# Minibinder swaps against a membrane-bound inhibitor of C-type lysozyme

A phenylalanine on a β-strand stands out among the alanines and threonines around it at this site. The target is a membrane-bound inhibitor of C-type lysozyme from Hyphomicrobiales, and the binder is an 87-residue helical minibinder. All structures and binding effects here are computed, not measured.

Target sequence: MTKTLCRTTSGLLAGALLIAAGPAFADATAHYTCKNGLTFVAAFTTTPGSVALAFADGRKVTLPQAVSADGGRYVKGKTEFWIKGQGGTLTRAGKTTNCQASN

Starting binder: NNGVVDEEAVRRVLERTIRVLRELAREFGLSEEEAEEWIREFMRKALSKKKTRRALEANPNDELYVNQFVSNMRLQFKYFIKRKLAQ

Computed backbone of the complex, before any changes:
Amino acid sequence: MTKTLCRTTSGLLAGALLIAAGPAFADATAHYTCKNGLTFVAAFTTTPGSVALAFADGRKVTLPQAVSADGGRYVKGKTEFWIKGQGGTLTRAGKTTNCQASN
Amino acid sequence: NNGVVDEEAVRRVLERTIRVLRELAREFGLSEEEAEEWIREFMRKALSKKKTRRALEANPNDELYVNQFVSNMRLQFKYFIKRKLAQ
Repeated sequence: MTKTLCRTTSGLLAGALLIAAGPAFADATAHYTCKNGLTFVAAFTTTPGSVALAFADGRKVTLPQAVSADGGRYVKGKTEFWIKGQGGTLTRAGKTTNCQASN
Repeated sequence: NNGVVDEEAVRRVLERTIRVLRELAREFGLSEEEAEEWIREFMRKALSKKKTRRALEANPNDELYVNQFVSNMRLQFKYFIKRKLAQ
């Protein structure tokens, strides 16, 4: 009866594993400025491919990588972020704007 | 001049790419020998394309360009594997 109570702390170790796998990991980041005045930070990962967009107004969205004939394409629902080199486009709610990475 | 290609940086990007492709091959259950053979075949075909070589060589020290290249190669290799396994 006593030894099983000591193993209850396994739940705390599971919590530590969640921290180690946390979404704060990014392989690359870039700041984007768009022709419509929108700005955001993009944090990219490669395994699996995805991008987390953080907008100046505090909104955040994560888009998985999708198949693309050219450049990099990230899509979730009606939000699409397409990039090639330093350029890209962002589509939201059916409106597309051209964006440029800085740095 | 050499067209400003940083060959050491390009080699590092290719090494990182190959490591990522090996991890993906392991996820699909390929043997080590199959993985190396399929990666060699895939990379040879990919780098035969001028656009792929230009993307690799343009900014090999820029983390945005490198991530874009590596993630694109990984996604392409994923579908390469899927097609070969479906045959």

The binder meets the target mainly through its fourth helix. Each mutant carries one swap and is compared with the working design, the best sequence up to that point.

## 1. Mutant Asn67Met

Binder Asn67, on helix 4, rests against target Ala28. The methionine mutant is predicted to bind better. Met67 keeps Ala28 and also reaches target Phe44 and Thr46, so a longer, nonpolar side chain probably covers this largely hydrophobic patch better than a short amide. The swap joins the working design.

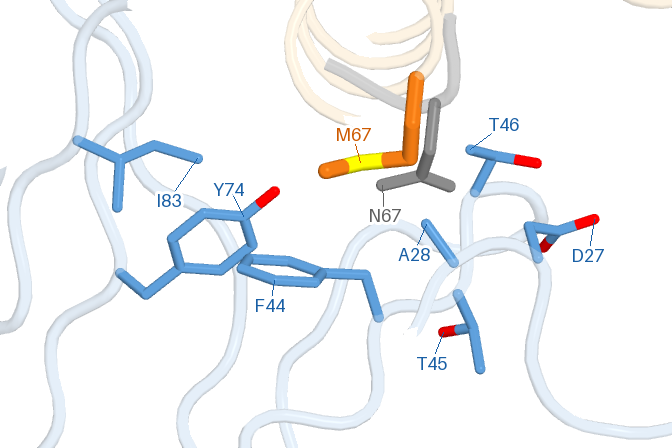
Asn67Met near target Ala28, Phe44 and Thr46, with the old side chain gray, the new one orange and target residues blue. Only one of the repeated predictions is pictured each time, with dashes for its possible hydrogen bonds; the discussion ignores those that don't recur across predictions.

## 2. Mutant Leu64Phe

Binder Leu64, a helical turn away, packs against target Ala30 and Phe44. With phenylalanine, predicted binding deteriorates sharply versus the working design. The mutant has no reliable docked position, so its contacts are unknown. A rigid ring may not suit a space that fits leucine, and Leu64 stays.

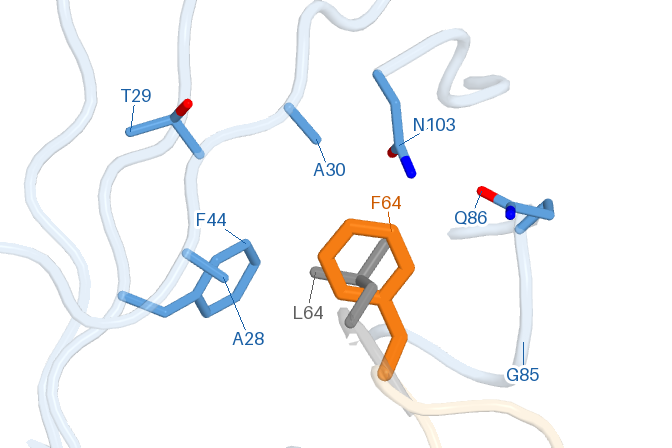
Leu64Phe beside target Ala30 and Phe44.

## 3. Mutant Asp62Glu

Binder Asp62, in the loop before helix 4, hydrogen-bonds to target Gln86. Asp62Glu makes predicted binding weaker. Glu62 holds no lasting contact with the target. The charge is unchanged, so the extra methylene probably moves the carboxylate out of position, and aspartate is retained.

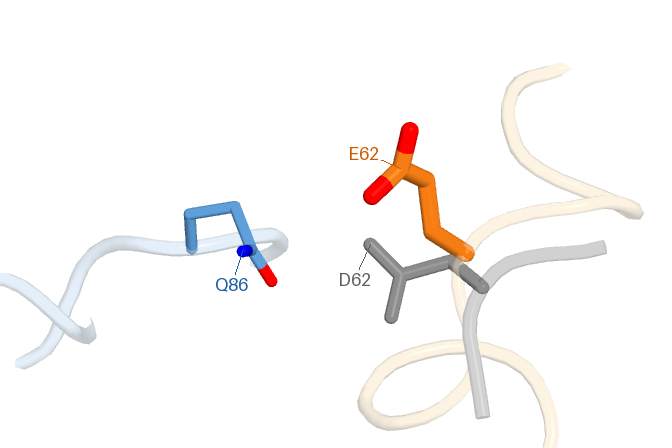
Asp62Glu with target Gln86.

## 4. Mutant Lys51Arg

Binder Lys51, on helix 3, just grazes target Asp70. Arginine here is likely a setback. Arg51 lies against target Ala69 instead, which suggests that positive charge alone is not enough and that the broad guanidinium group sits less well beside this loop. The swap is dropped.

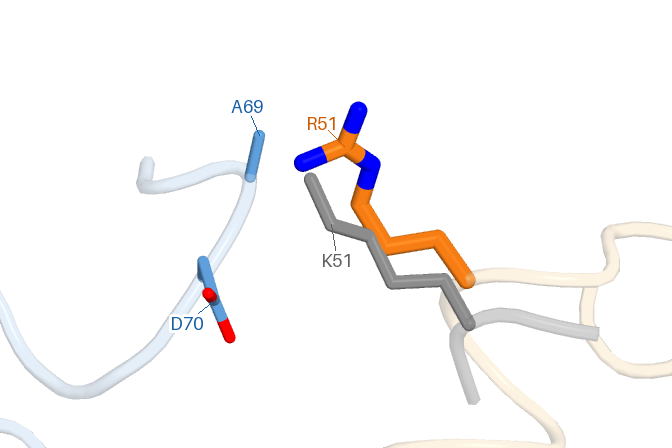
Lys51Arg near target Ala69 and Asp70.

## 5. Mutant Arg74Ile

Binder Arg74, on helix 4, lies along target Thr47. Relative to the working design, isoleucine seems to strongly disfavor complex formation. Ile74 touches target Thr46 instead, and binder Leu64 picks up target Gln86. A short, branched side chain probably cannot replace arginine's reach and polar tip along this threonine loop, so Arg74 remains.

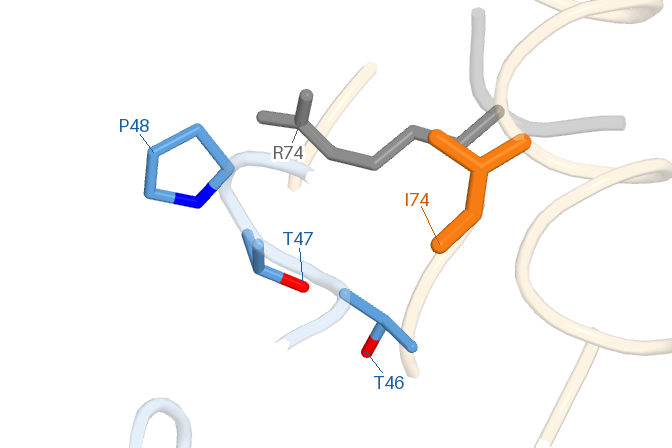
Arg74Ile beside target Thr46, Thr47 and Pro48.

## 6. Mutant Met67Gly

Binder Met67 covers target Ala28, Phe44 and Thr46. The glycine mutant is predicted to bind far worse, and no dependable pose emerges. Removing the side chain presumably leaves the patch uncovered and may also loosen the helix. This fits the earlier gain from methionine, which is kept.

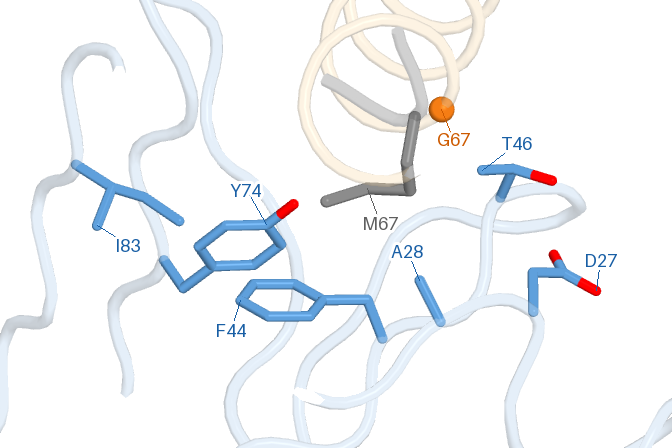
Met67Gly facing target Ala28, Phe44 and Thr46.

## 7. Mutant Gln68Ile

Binder Gln68, on helix 4, leans on target Ile83. With isoleucine, computed binding falls below that of the working design.

Ile68 still touches Ile83, but its neighbors shift. Binder Met67 loses target Phe44 and gains Asp27, while binder Asn72 moves its hydrogen bond from the backbone of target Gly71 to that of Ser68. Branching close to the backbone may disturb how the helix sits, so glutamine stays.

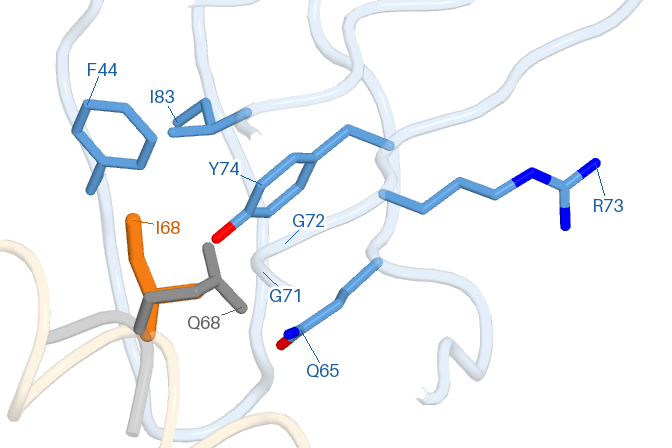
Gln68Ile among target Phe44, Tyr74 and Ile83.

## 8. Mutant Lys51Trp

Binder Lys51 makes only glancing contact with target Asp70. Lys51Trp makes predicted binding much weaker, and the mutant cannot be placed on the target with confidence. Taken with the arginine result, this suggests that the position prefers a slim, flexible, positive side chain to a bulkier one. Lysine is retained.

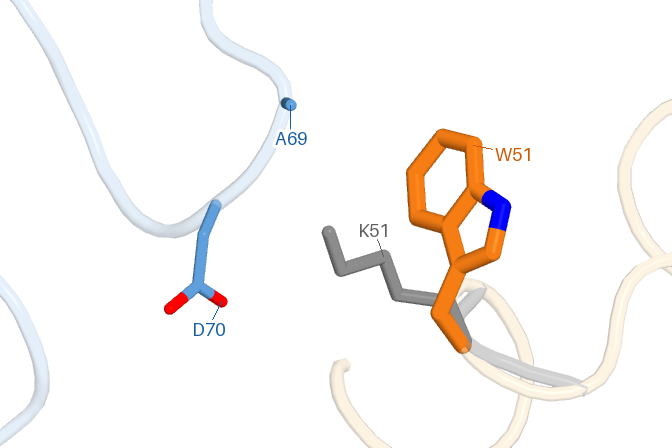
Lys51Trp laid onto the earlier design's pose, near target Ala69 and Asp70.

## 9. Mutant Met73Leu

Binder Met73 is on helix 4 but has no persistent contact with the target. Leucine here is likely an improvement. Leu73 makes no steady contact either, although binder Arg16 on helix 1 gains a salt bridge to target Asp27. The effect may come from packing within the binder, but the contacts do not establish a cause. The swap is carried forward.

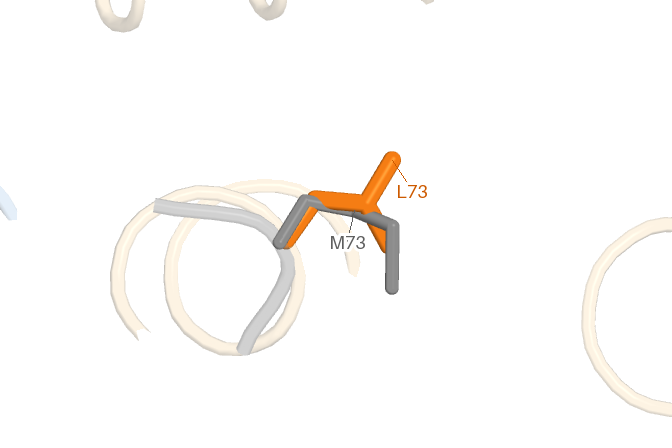
Met73Leu, with no target residue close enough to be drawn.

## 10. Mutant Asn72Gly

Binder Asn72, on helix 4, hydrogen-bonds to target Gln65 and to the backbone of target Gly71. Relative to the working design, glycine is predicted to strongly favor complex formation.

The new glycine only brushes Gln65, and contacts change elsewhere. Binder Glu63 gains a hydrogen bond to the backbone of target Thr29. Binder Lys51 loses one to the backbone of target Ala69 and comes near the like charge of target Lys84. Binder Leu75 lets go of target Ala66 and Val67.

These changes do not readily explain so large a gain. Glycine usually destabilizes a helix, but here removing the side chain may let the helix settle more comfortably against the target. The swap enters the working design.

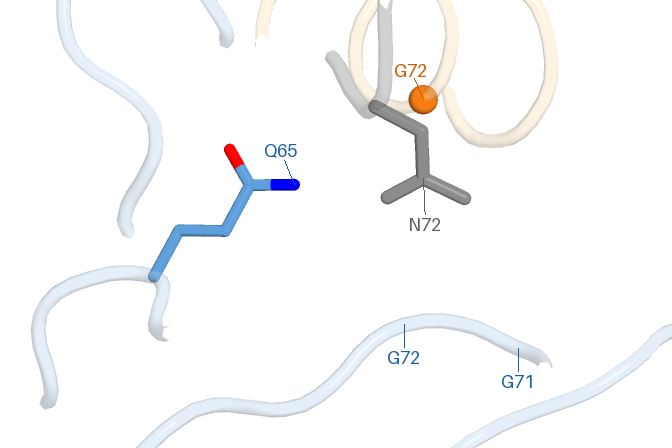
Binder Asn72Gly near target Gln65, Gly71 and Gly72.

## 11. Mutant Met67Phe

Binder Met67 still sits on target Ala28, Phe44 and Thr46. The phenylalanine mutant is predicted to bind about as well.

Phe67 keeps those partners and adds target Thr45 and Tyr74, while binder Gln68 gains target Lys84. However, binder Ser71 loses target Thr46, binder Arg74 loses target Thr47, and binder Val20 shifts from Thr47 to Thr46. The gains and losses may cancel. Either large hydrophobic side chain appears to serve, and methionine stays.

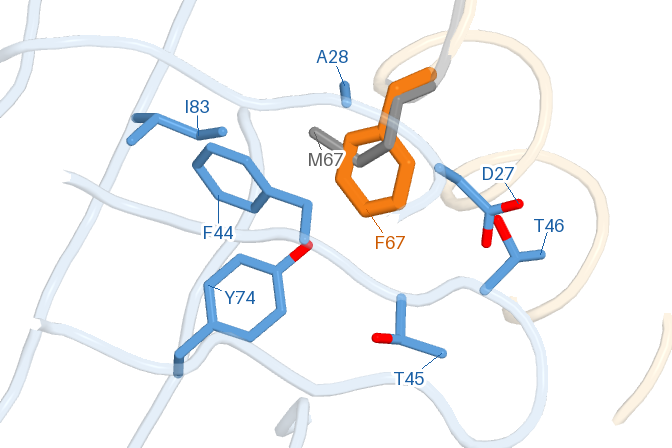
Met67Phe among target Ala28, Phe44, Thr45, Thr46 and Tyr74.

## 12. Mutant Leu64Val

Binder Leu64 nestles against target Ala30 and Phe44. With valine, predicted binding drops steeply, and no trustworthy pose is found. Valine is shorter and less suited to a helix. Since the larger phenylalanine also fares badly, the spot seems to need leucine's size and shape as well as its hydrophobicity. The swap is discarded.

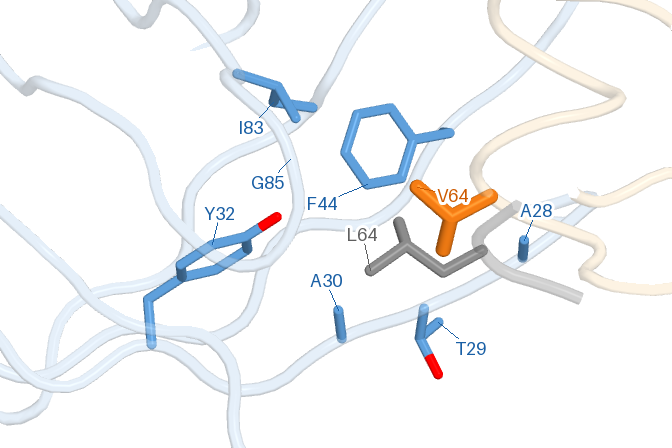
Leu64Val near target Ala30, Tyr32 and Phe44.

## 13. Mutant Glu63Arg

Binder Glu63, early in helix 4, touches target Ala28 and hydrogen-bonds to the backbone of target Thr29. Glu63Arg leaves predicted binding essentially unchanged. Arg63 only skims target Ala26, Asp27 and Ala28. Neither the hydrogen bond nor the sign of the charge seems to matter much, and the working design keeps glutamate.

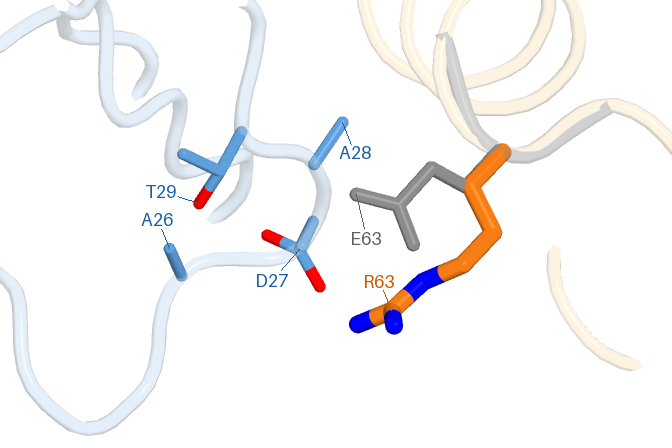
Glu63Arg beside target Ala26, Asp27, Ala28 and Thr29.

## 14. Mutant Arg16Leu

Binder Arg16, on helix 1, forms a salt bridge with target Asp27. Leucine here is likely a wash. Leu16 packs against target Phe25 and Ala26. Binder Met67 also gains Ala26, though it and binder Ser71 both lose target Thr46. The new nonpolar packing may offset the losses, or the salt bridge may simply be worth little. Arginine remains.

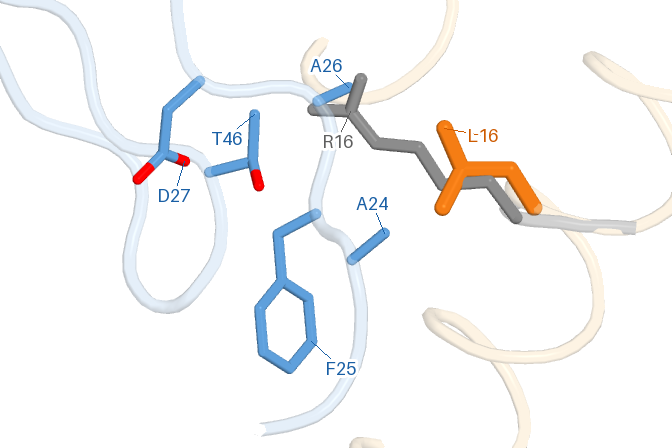
Arg16Leu near target Phe25, Ala26 and Asp27.

## 15. Mutant Glu63Met

Binder Glu63 contacts target Ala28 and the Thr29 backbone. Relative to the working design, methionine seems to leave complex formation unaffected. Met63 lightly touches target Asp27 and Ala28. Binder Arg74 gains packing against target Thr46, while binder Met67 and Ser71 lose it. Acidic, basic and nonpolar residues all fare alike at position 63, as expected for the rim of an interface, and the swap is not adopted.

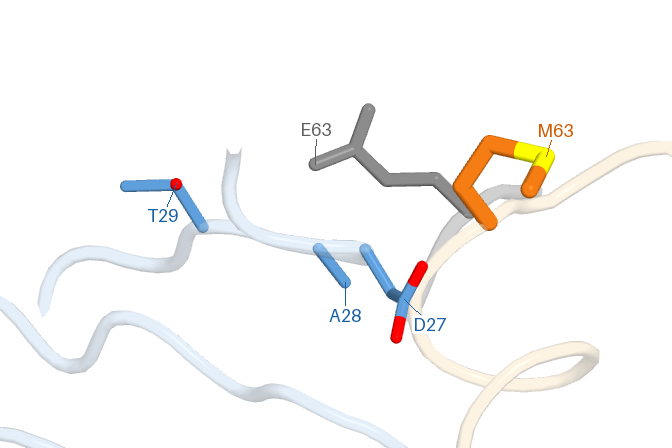
Glu63Met beside target Asp27, Ala28 and Thr29.

## 16. Mutant Tyr79Gln

Binder Tyr79, farther along helix 4, rests on target Val67. The glutamine mutant is predicted to bind about the same. Gln79 hardly reaches Val67, so the ring's contact probably contributes little. Tyrosine stays.

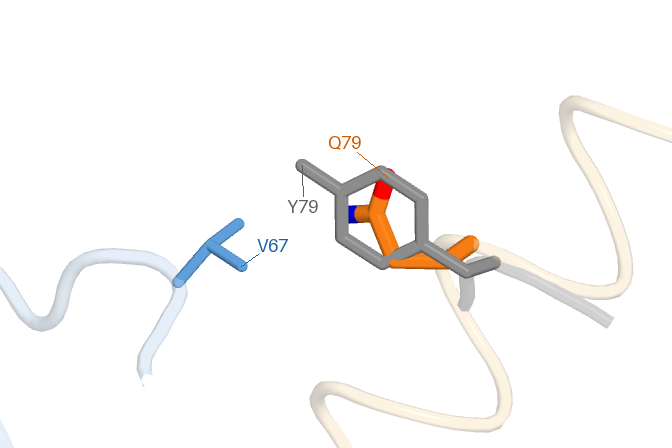
Tyr79Gln with target Val67.

## The final design

The best design overall is Asn67Met + Met73Leu + Asn72Gly. It is predicted to bind far better than the starting binder, and its interface is modelled with confidence.

Final binder: NNGVVDEEAVRRVLERTIRVLRELAREFGLSEEEAEEWIREFMRKALSKKKTRRALEANPNDELYVMQFVSGLRLQFKYFIKRKLAQ

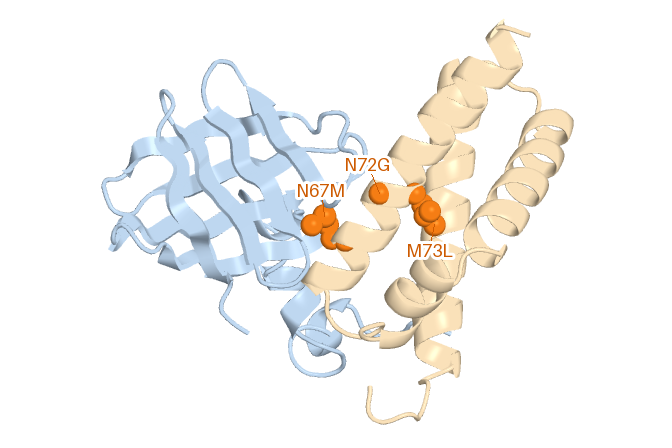
The whole final complex, with the target pale blue, the binder pale orange and the side chains that differ from the start as orange spheres.

## What this target wants

The predictions favor a helix that covers target Phe44 and its neighbors Ala28 and Ala30 with well-fitted hydrophobic side chains. Binder position 64 needs leucine rather than valine or phenylalanine. Position 67 needs nonpolar bulk, with methionine and phenylalanine about equal, asparagine poorer and glycine far poorer. On the same helix, glycine is strongly preferred to asparagine at 72, despite the lost hydrogen bonds, and leucine beats methionine at 73 without steady target contact.

Around this core, the predictions favor keeping the binder's polar residues. In the final model, Gln68 packs on target Ile83 and hydrogen-bonds to the Gly85 backbone, Arg74 lies along target Thr47 and hydrogen-bonds to the Thr46 backbone, and Lys51 forms a salt bridge with target Asp70. Aspartate also suits position 62. The swaps to avoid are isoleucine at 68 or 74, arginine or tryptophan at 51, and glutamate at 62. Binder positions 16, 63 and 79 tolerate the swaps tried, with no predicted gain from any of them.